# A minibinder against a COQ10 START domain protein

The target was the coenzyme Q-binding protein COQ10 START domain-containing protein.

Target sequence: MTKLRLERDLPYQPVQLWEMVGDVERYPEFIPWIKSLRAYNRGQLEDDIVRFDADVAVGFKLLSERFSTRVTRAAAALLVDFDLIRGPFRQLKGRWTFTPSPTGTTVAFDLDIDINNPLLDAVFKANFNLAVSKLLAIFESRARQLYGARR

Starting binder: DDDDDEMFIYLLFVIFAAAAGSRRQRRILRFLRRERRRRRDRRFRRYLRELERVLEELIEEEEQ

Modelled complex:
């Protein structure tokens, strides 16, 4: 079981980033390798907690894959959970959290992943910070589009 | 960096292939080998070789 975490400060309000990251149906608009995302099984778990499943198609050049994830959006806690339900690993759990900071928001991504192959585990660990940093750059670019320069 | 974007994407597909079978792993391996021959950047080439090694080991384990 591998547990990884990355934090970054972004100059936007916590609720802005929470809404953007949790609006997964818009991901194909701005994440180049996400080709489609179809949400289904939408339900309200609590007054402030929504959960749904998403079928995701990813592609790049001649490569394509599909997976399914369960998304949980919690408004009071300002978090977005991703739970892999059909895909490459038995367990893959990701959590985005958004907490106030002096210059905006501390965005944190926590990942729990069960990687059985030691070589793949080493390569993944070596590239985790780069991978999440690229996702954060994409999200920050989207935030500029949605909310303008620093708010 | 554009190269860093591609490195992340290729890792994603290797992750998918690792959970699949050797047929998918061989398909991705052939793709990565072609990409590595086409690219000139040493850092990017070294990274692709690392991904290829992962797939080669997985294929070898399944055939054993």
């Amino acid at each position: 079981m591998t547990k990884l975490r990355l934090e970054r400060d972004l100059p936007y309000q916590p609720v802005q980033l929470w809404e953007m990251v949790g609006d997964v149906e818009r991901y194909p608009e701005f994440i180049p390798w996400i080709k489609s995302l179809r949400a289904y099984n939408r339900g309200q778990l609590e007054d402030d907690i929504v959960r749904f499943d998403a079928d995701v198609a990813v592609g790049f050049k001649l490569l394509s894959e599909r997976f399914s994830t369960r998304v949980t959006r919690a408004a009071a806690a300002l978090l977005v959970d991703f739970d892999l339900i059909r895909g490459p690993f038995r367990q893959l759990k990701g959590r985005w959290t958004f907490t106030p900071s002096p210059t905006g928001t501390t965005v944190a991504f926590d990942l729990d992943i069960d990687i059985n192959n030691p070589l793949l585990d080493a390569v993944f660990k070596a590239n985790f910070n780069l991978a999440v940093s690229k996702l954060l750059a994409i999200f920050e670019s989207r935030a500029r589009q949605l909310y303008g320069a620093r708010r | 960096d554009d190269d860093d974007d591609e490195m992340f994407i290729y890792l994603l597909f290797v992750i998918f292939a690792a959970a699949a079978g050797s047929r998918r792993q061989r398909r991705i391996l052939r793709f990565l080998r072609r990409e590595r021959r086409r690219r000139r950047d040493r850092r990017f080439r070294r990274y692709l070789r690392e991904l290829e090694r992962v797939l080669e080991e997985l294929i070898e384990e399944e055939e054993q």

All structures and binding outcomes here were predicted by computation, not measured.

## The third helix and the first helix's target-facing side

The first step combined Y47N and E57T. The binder's Tyr47 had grazed target Asn127, and its Glu57 had rested on Leu119. Predicted affinity after these swaps was about unchanged, and neither was kept. Asn47 made no lasting contact and Thr57 only brushed Leu119, suggesting that the original contacts mattered little.

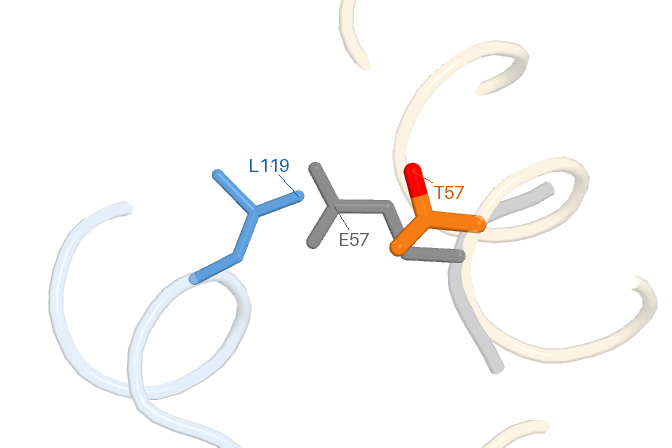
E57T beside target Leu119, with the old side chain gray, the new one orange and target residues blue. These views use one predicted model apiece and draw its polar contacts as dashes; the discussion ignores those that don't recur across predictions.

Next came E6Y and F16M. Binder Glu6 had lain against target Phe60 and formed a salt bridge with Lys61, while Phe16 had met Glu65, Phe67 and Pro88. With these swaps, modelled recognition deteriorated, and both were dropped. Tyr6 reached target Pro32, Trp33 and Phe60 but gave up the salt bridge, and Met16 missed Phe67. Either loss could have been responsible.

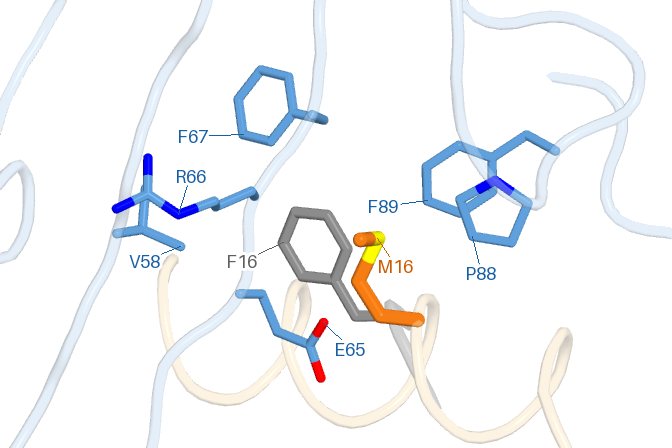
F16M near target Glu65, Phe67 and Pro88.

F13V, E35K and E57D followed. Binder Phe13 had nestled among target Val58, Gly59, Leu63, Ser64 and Glu65; Glu35 had paired with Lys61, and Glu57 had touched Leu119. The binder ended up binding far worse in the prediction, and the swaps were discarded. No reliable bound structure emerged. A shrunken side chain at 13 and a positive charge facing Lys61 were both plausible causes.

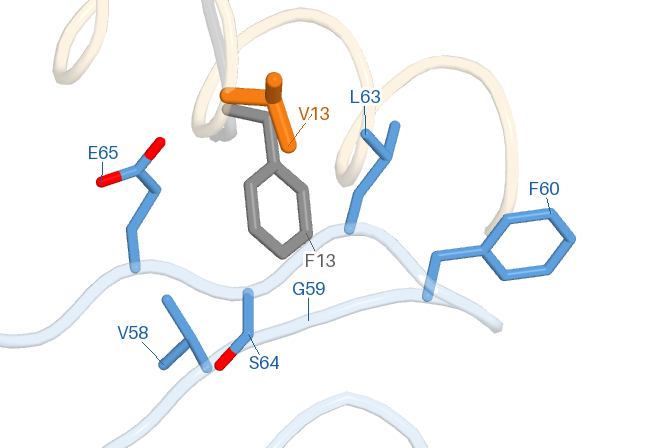
F13V with target Val58, Gly59, Phe60 and Leu63 to Glu65.

R53F and V54F changed binder Arg53, which had skimmed target Leu119, and Val54, which had sat on Leu119 and Leu120. The verdict was likely worse binding, so neither stayed. Both rings met Leu119, and Phe54 also touched Asn117 and Leu120. The added contacts did not explain the decline.

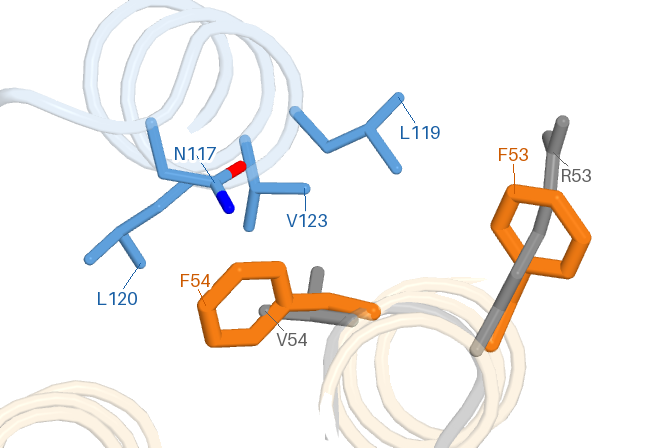
V54F and R53F near target Asn117, Leu119, Leu120 and Val123.

## The target's central strands and neighboring loops

F13I and F31M replaced the binder's ring against the target's Val58–Glu65 stretch and its ring against Lys61 and Leu63. The predicted result was a far worse binder, which was set aside. Again the model could not place it with confidence. As with valine, a branched side chain at 13 may have been a poor substitute for a flat ring, though neither swap was tried alone.

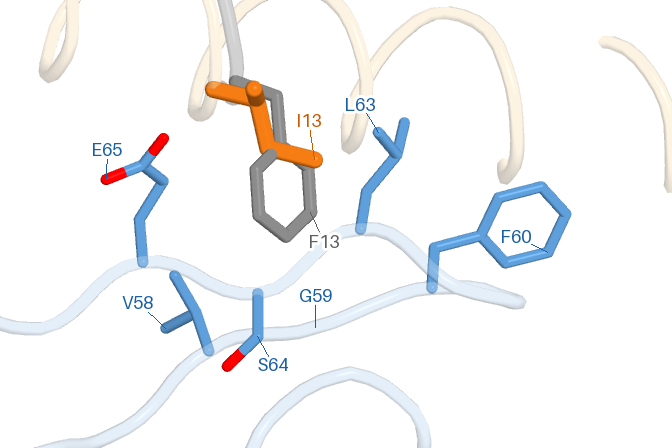
F13I with target Val58, Gly59, Phe60 and Leu63 to Glu65.

The next step joined A18I, A19Q and E35Y. Binder Ala18 had grazed target Leu120, Ala19 had touched Pro88, and Glu35 had paired with Lys61. For modelled binding, the trio was severely detrimental and was rejected. Ile18 met target Pro88, Phe89 and Ile115, Gln19 hydrogen-bonded to the Pro88 backbone, and Tyr35 lay on Phe60. However, the binder shifted, losing contacts that included Ile9's with target Trp33. Extra bulk or the missing salt bridge may have unseated it.

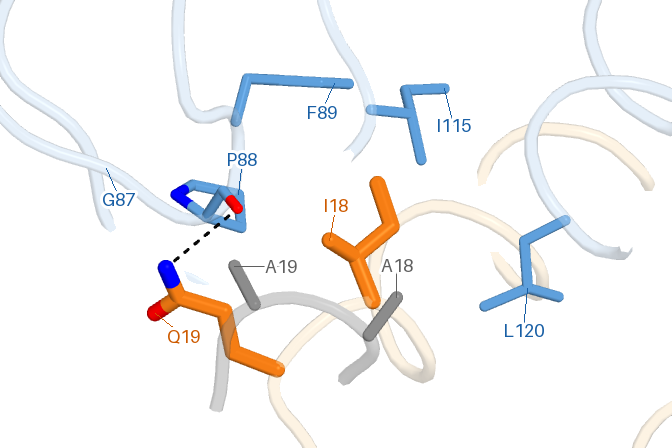
A18I and A19Q near target Pro88, Phe89, Ile115 and Leu120.

F31M was then paired with V54W. Binder Phe31 had covered target Lys61 and Leu63, and Val54 had contacted Leu119 and Leu120. Computed affinity was reduced, and the pair was dropped. Trp54 extended to target Val123, but Met31 held only Leu63, a loss that the larger ring at 54 apparently did not offset.

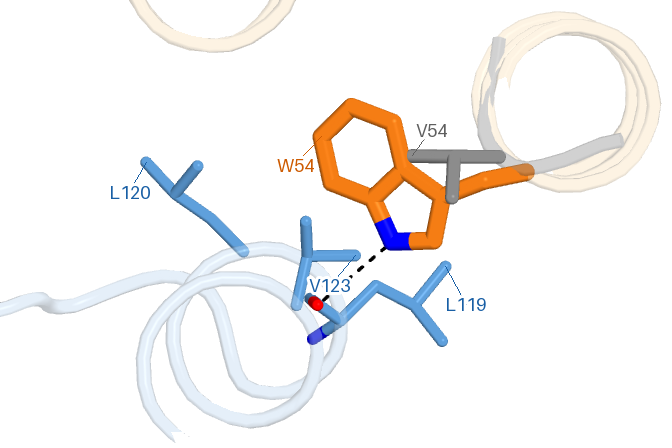
V54W near target Leu119, Leu120 and Val123, with the old binder laid onto the new pose.

L12D and V54Y altered binder Leu12, in faint contact with target Trp33 and Val58, and Val54 on the leucine pair. Predicted recognition deteriorated sharply, and neither was retained. No dependable pose was found. Burying a charge beside nonpolar residues is costly, which made Asp12 a suspect, although Tyr54 could have contributed.

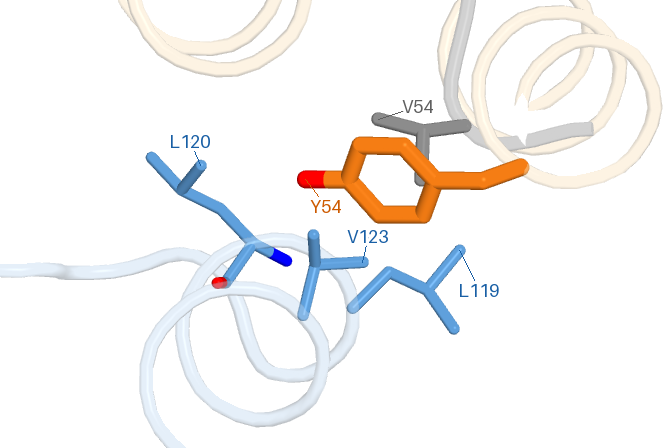
V54Y with target Leu119, Leu120 and Val123.

F31L alone replaced the binder's ring over target Lys61 and Leu63. The binder ended up with weaker predicted binding, so Phe31 stayed. Leucine, like methionine, kept Leu63 but lost Lys61. The broad ring was probably needed to cover the lysine's hydrocarbon stem as well.

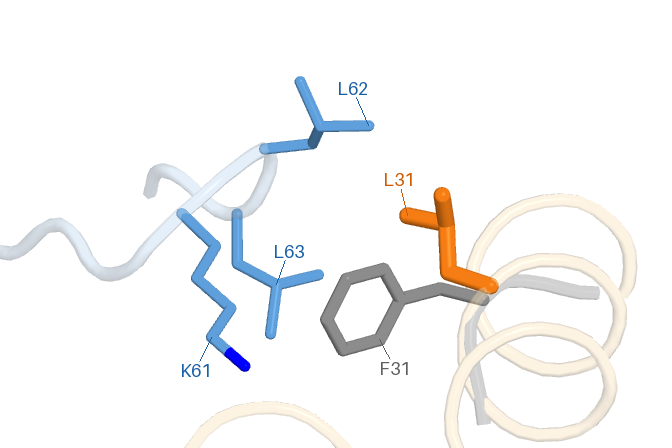
F31L beside target Lys61, Leu62 and Leu63.

R38K changed a binder arginine lying near the like charge of target Lys61. The short version was likely no change in binding, and the swap was not adopted. Lys38 had no stable target contact, so the original repulsion had probably been minor.

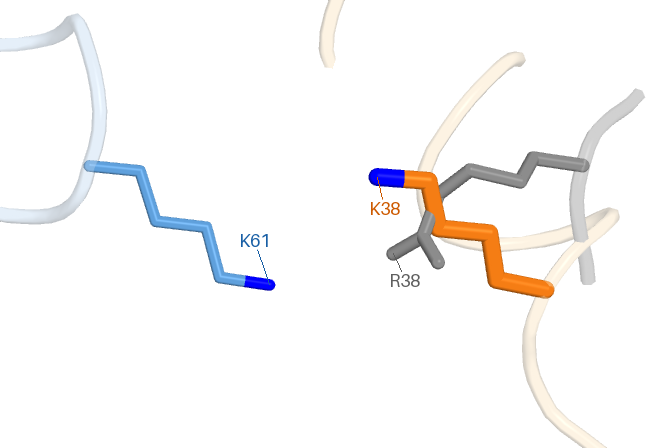
R38K near target Lys61.

## Along the binder's first helix and across to its third

D4F, D5Y and R53W came together. Binder Asp4 had touched target Leu130 and Lys134, Asp5 had formed a salt bridge with Lys134, and Arg53 had skimmed Leu119. The prediction showed little change in binding, and none was kept. Phe4 retained the same partners, Tyr5 moved to target Ile138, and Trp53 only brushed Leu119. New packing may have balanced the lost salt bridge.

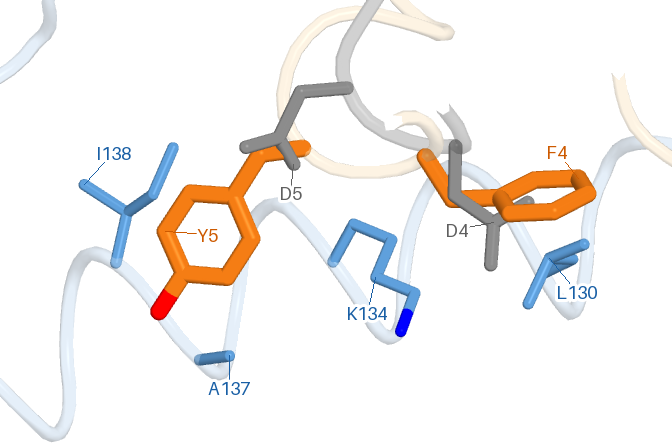
D5Y and D4F near target Leu130, Lys134, Ala137 and Ile138.

F13H altered only the binder's ring against target Val58, Gly59 and Leu63 to Glu65. For predicted binding it was detrimental, and it was discarded. His13 gained a hydrogen bond to Glu65 but lost Val58 and Gly59. Together with the valine and isoleucine variants, this suggested a site suited to a large, flat, nonpolar side chain.

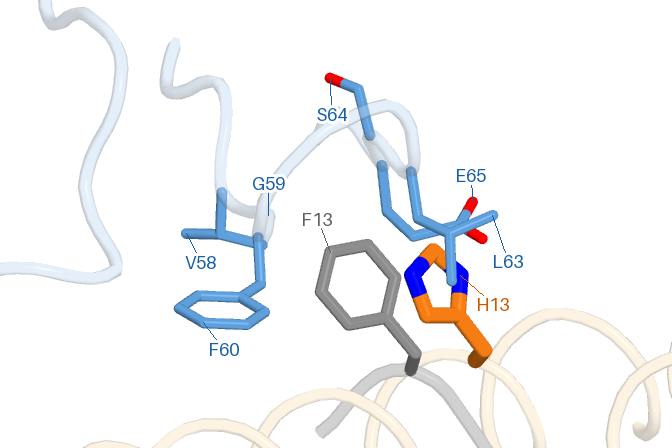
F13H with target Val58, Gly59, Phe60 and Leu63 to Glu65.

F8I replaced binder Phe8, which had lain against target Trp33 and Ala131. Predicted affinity improved, and this became the best design so far. Ile8 kept Ala131 while leaving Trp33. The contacts alone did not explain the gain, though a smaller side chain may have fitted more comfortably against the target's helix.

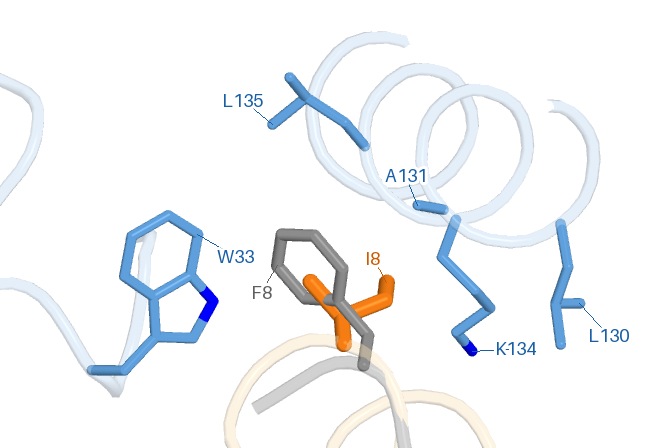
F8I among target Trp33, Leu130, Ala131, Lys134 and Leu135.

On that new background, E57R reversed the charge of a binder residue resting on target Leu119. Modelled recognition continued essentially unaltered, and Glu57 stayed. Arg57 also touched Leu119, presumably through its hydrocarbon stem, so charge seemed unimportant there.

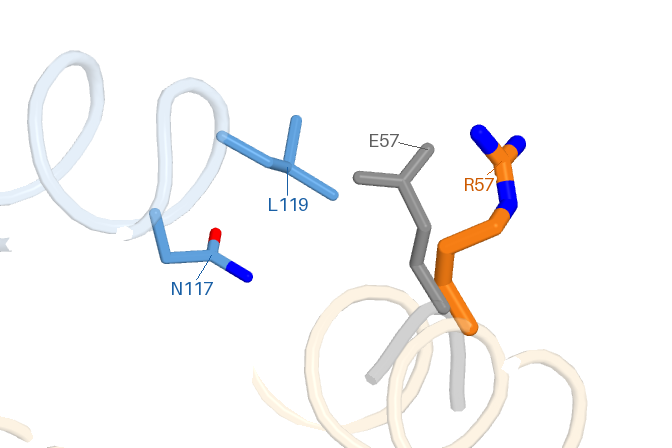
E57R near target Asn117 and Leu119.

A20R and V54I changed binder Ala20, which had lacked a regular target partner, and Val54, on target Leu119 and Leu120. The binder ended up binding better in the model than the best design so far, and both swaps were carried forward. Arg20 formed a salt bridge with target Glu65, hydrogen-bonded to the Arg66 backbone and lay against Pro88. Ile54 kept both leucines. The arginine's new bonds offered a likely explanation, but its effect was not isolated.

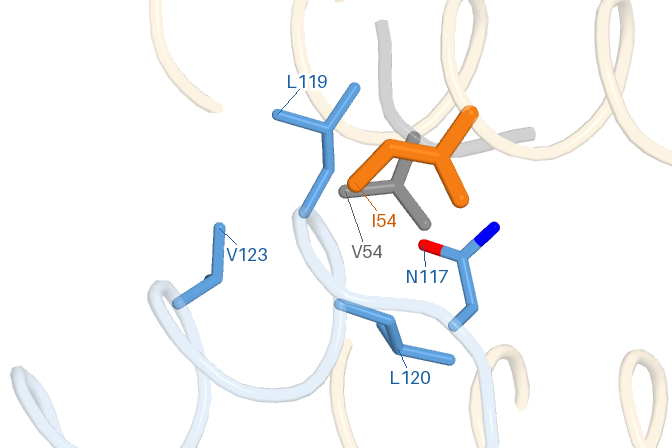
V54I near target Asn117, Leu119, Leu120 and Val123.

D1S, L12F and L58S followed. Binder Asp1, Leu12 and Leu58 had by then only grazed target Lys134, Phe124 and Asn117, respectively. The verdict was likely better binding, making this the best design so far. Both serines remained marginal, while Phe12 settled against target Val58. The ring may have filled a nonpolar gap, though the credit belonged to the set.

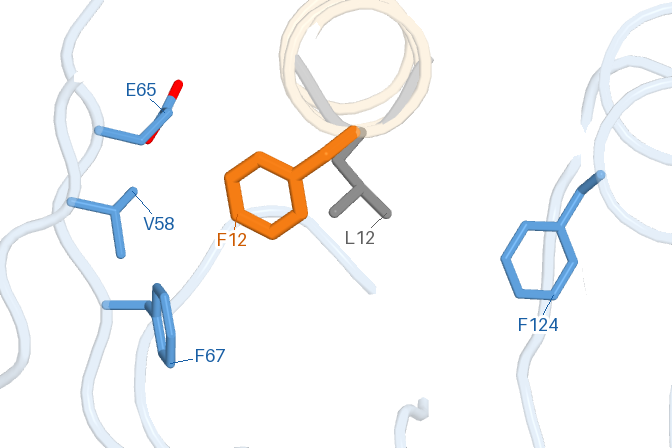
L12F among target Val58, Glu65, Phe67 and Phe124.

F12V, V14A and E35F changed binder Phe12 on target Val58, Val14 on Leu120, and Glu35, paired with Lys61. The predicted result was a far worse binder, and all were rejected. Val12 lost steady contact, Ala14 and Phe35 only brushed the old partners, and binder Tyr10 lost its hydrogen bond to Lys61. Thinner packing and the missing salt bridge probably both contributed.

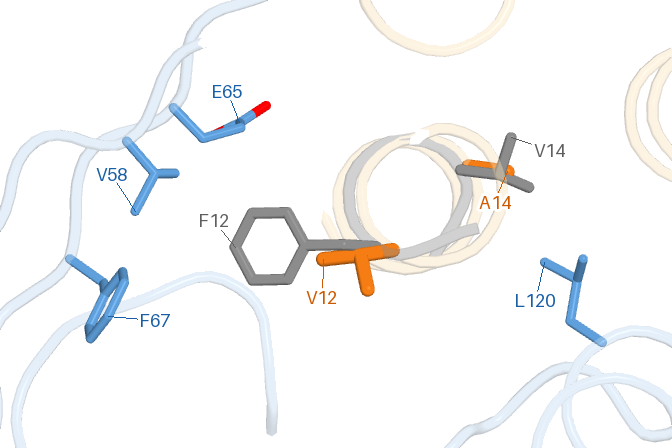
F12V and V14A near target Val58, Glu65, Phe67 and Leu120.

## The whole interface

The best design overall carried D1S, F8I, L12F, A20R, V54I and L58S. It was predicted to bind far better than the start, with a confidently modelled interface.

Final binder: SDDDDEMIIYLFFVIFAAARGSRRQRRILRFLRRERRRRRDRRFRRYLRELERILEESIEEEEQ

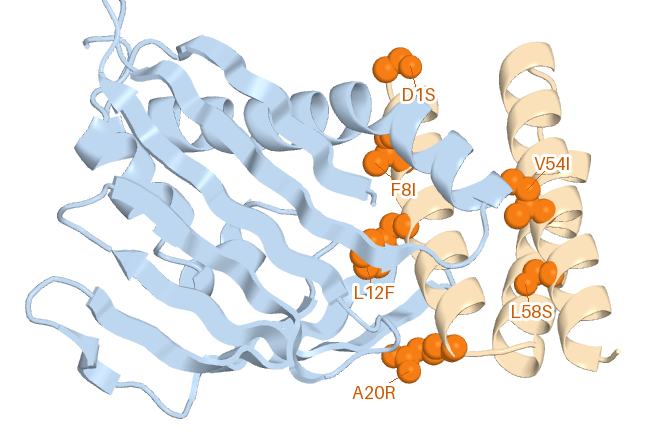
The final complex, with the target pale blue, the binder pale orange and side chains differing from the start as orange spheres.

The predictions favored a largely nonpolar first helix. Binder Phe13 belonged against the target's Val58–Glu65 stretch, with Phe31 from the second helix covering Lys61 and Leu63. Isoleucine was preferred to phenylalanine at 8, by target Ala131. The best design also placed Phe12 on target Val58, Phe16 by Phe67 and Pro88, and aliphatic side chains at 14 and 54 on Leu120.

Complementary charges bordered this core, with binder Glu6 and Glu35 at target Lys61, and Arg20 and Arg24 at Glu65. Binder positions 4, 5, 38, 47 and 57 appeared more tolerant.

The predictions argued against replacing the rings at 13 and 31. On the weaker evidence of combined swaps, they also disfavored aromatics at 54, small or charged residues at 12, added bulk at 18 and 19, and removing either glutamate paired with Lys61.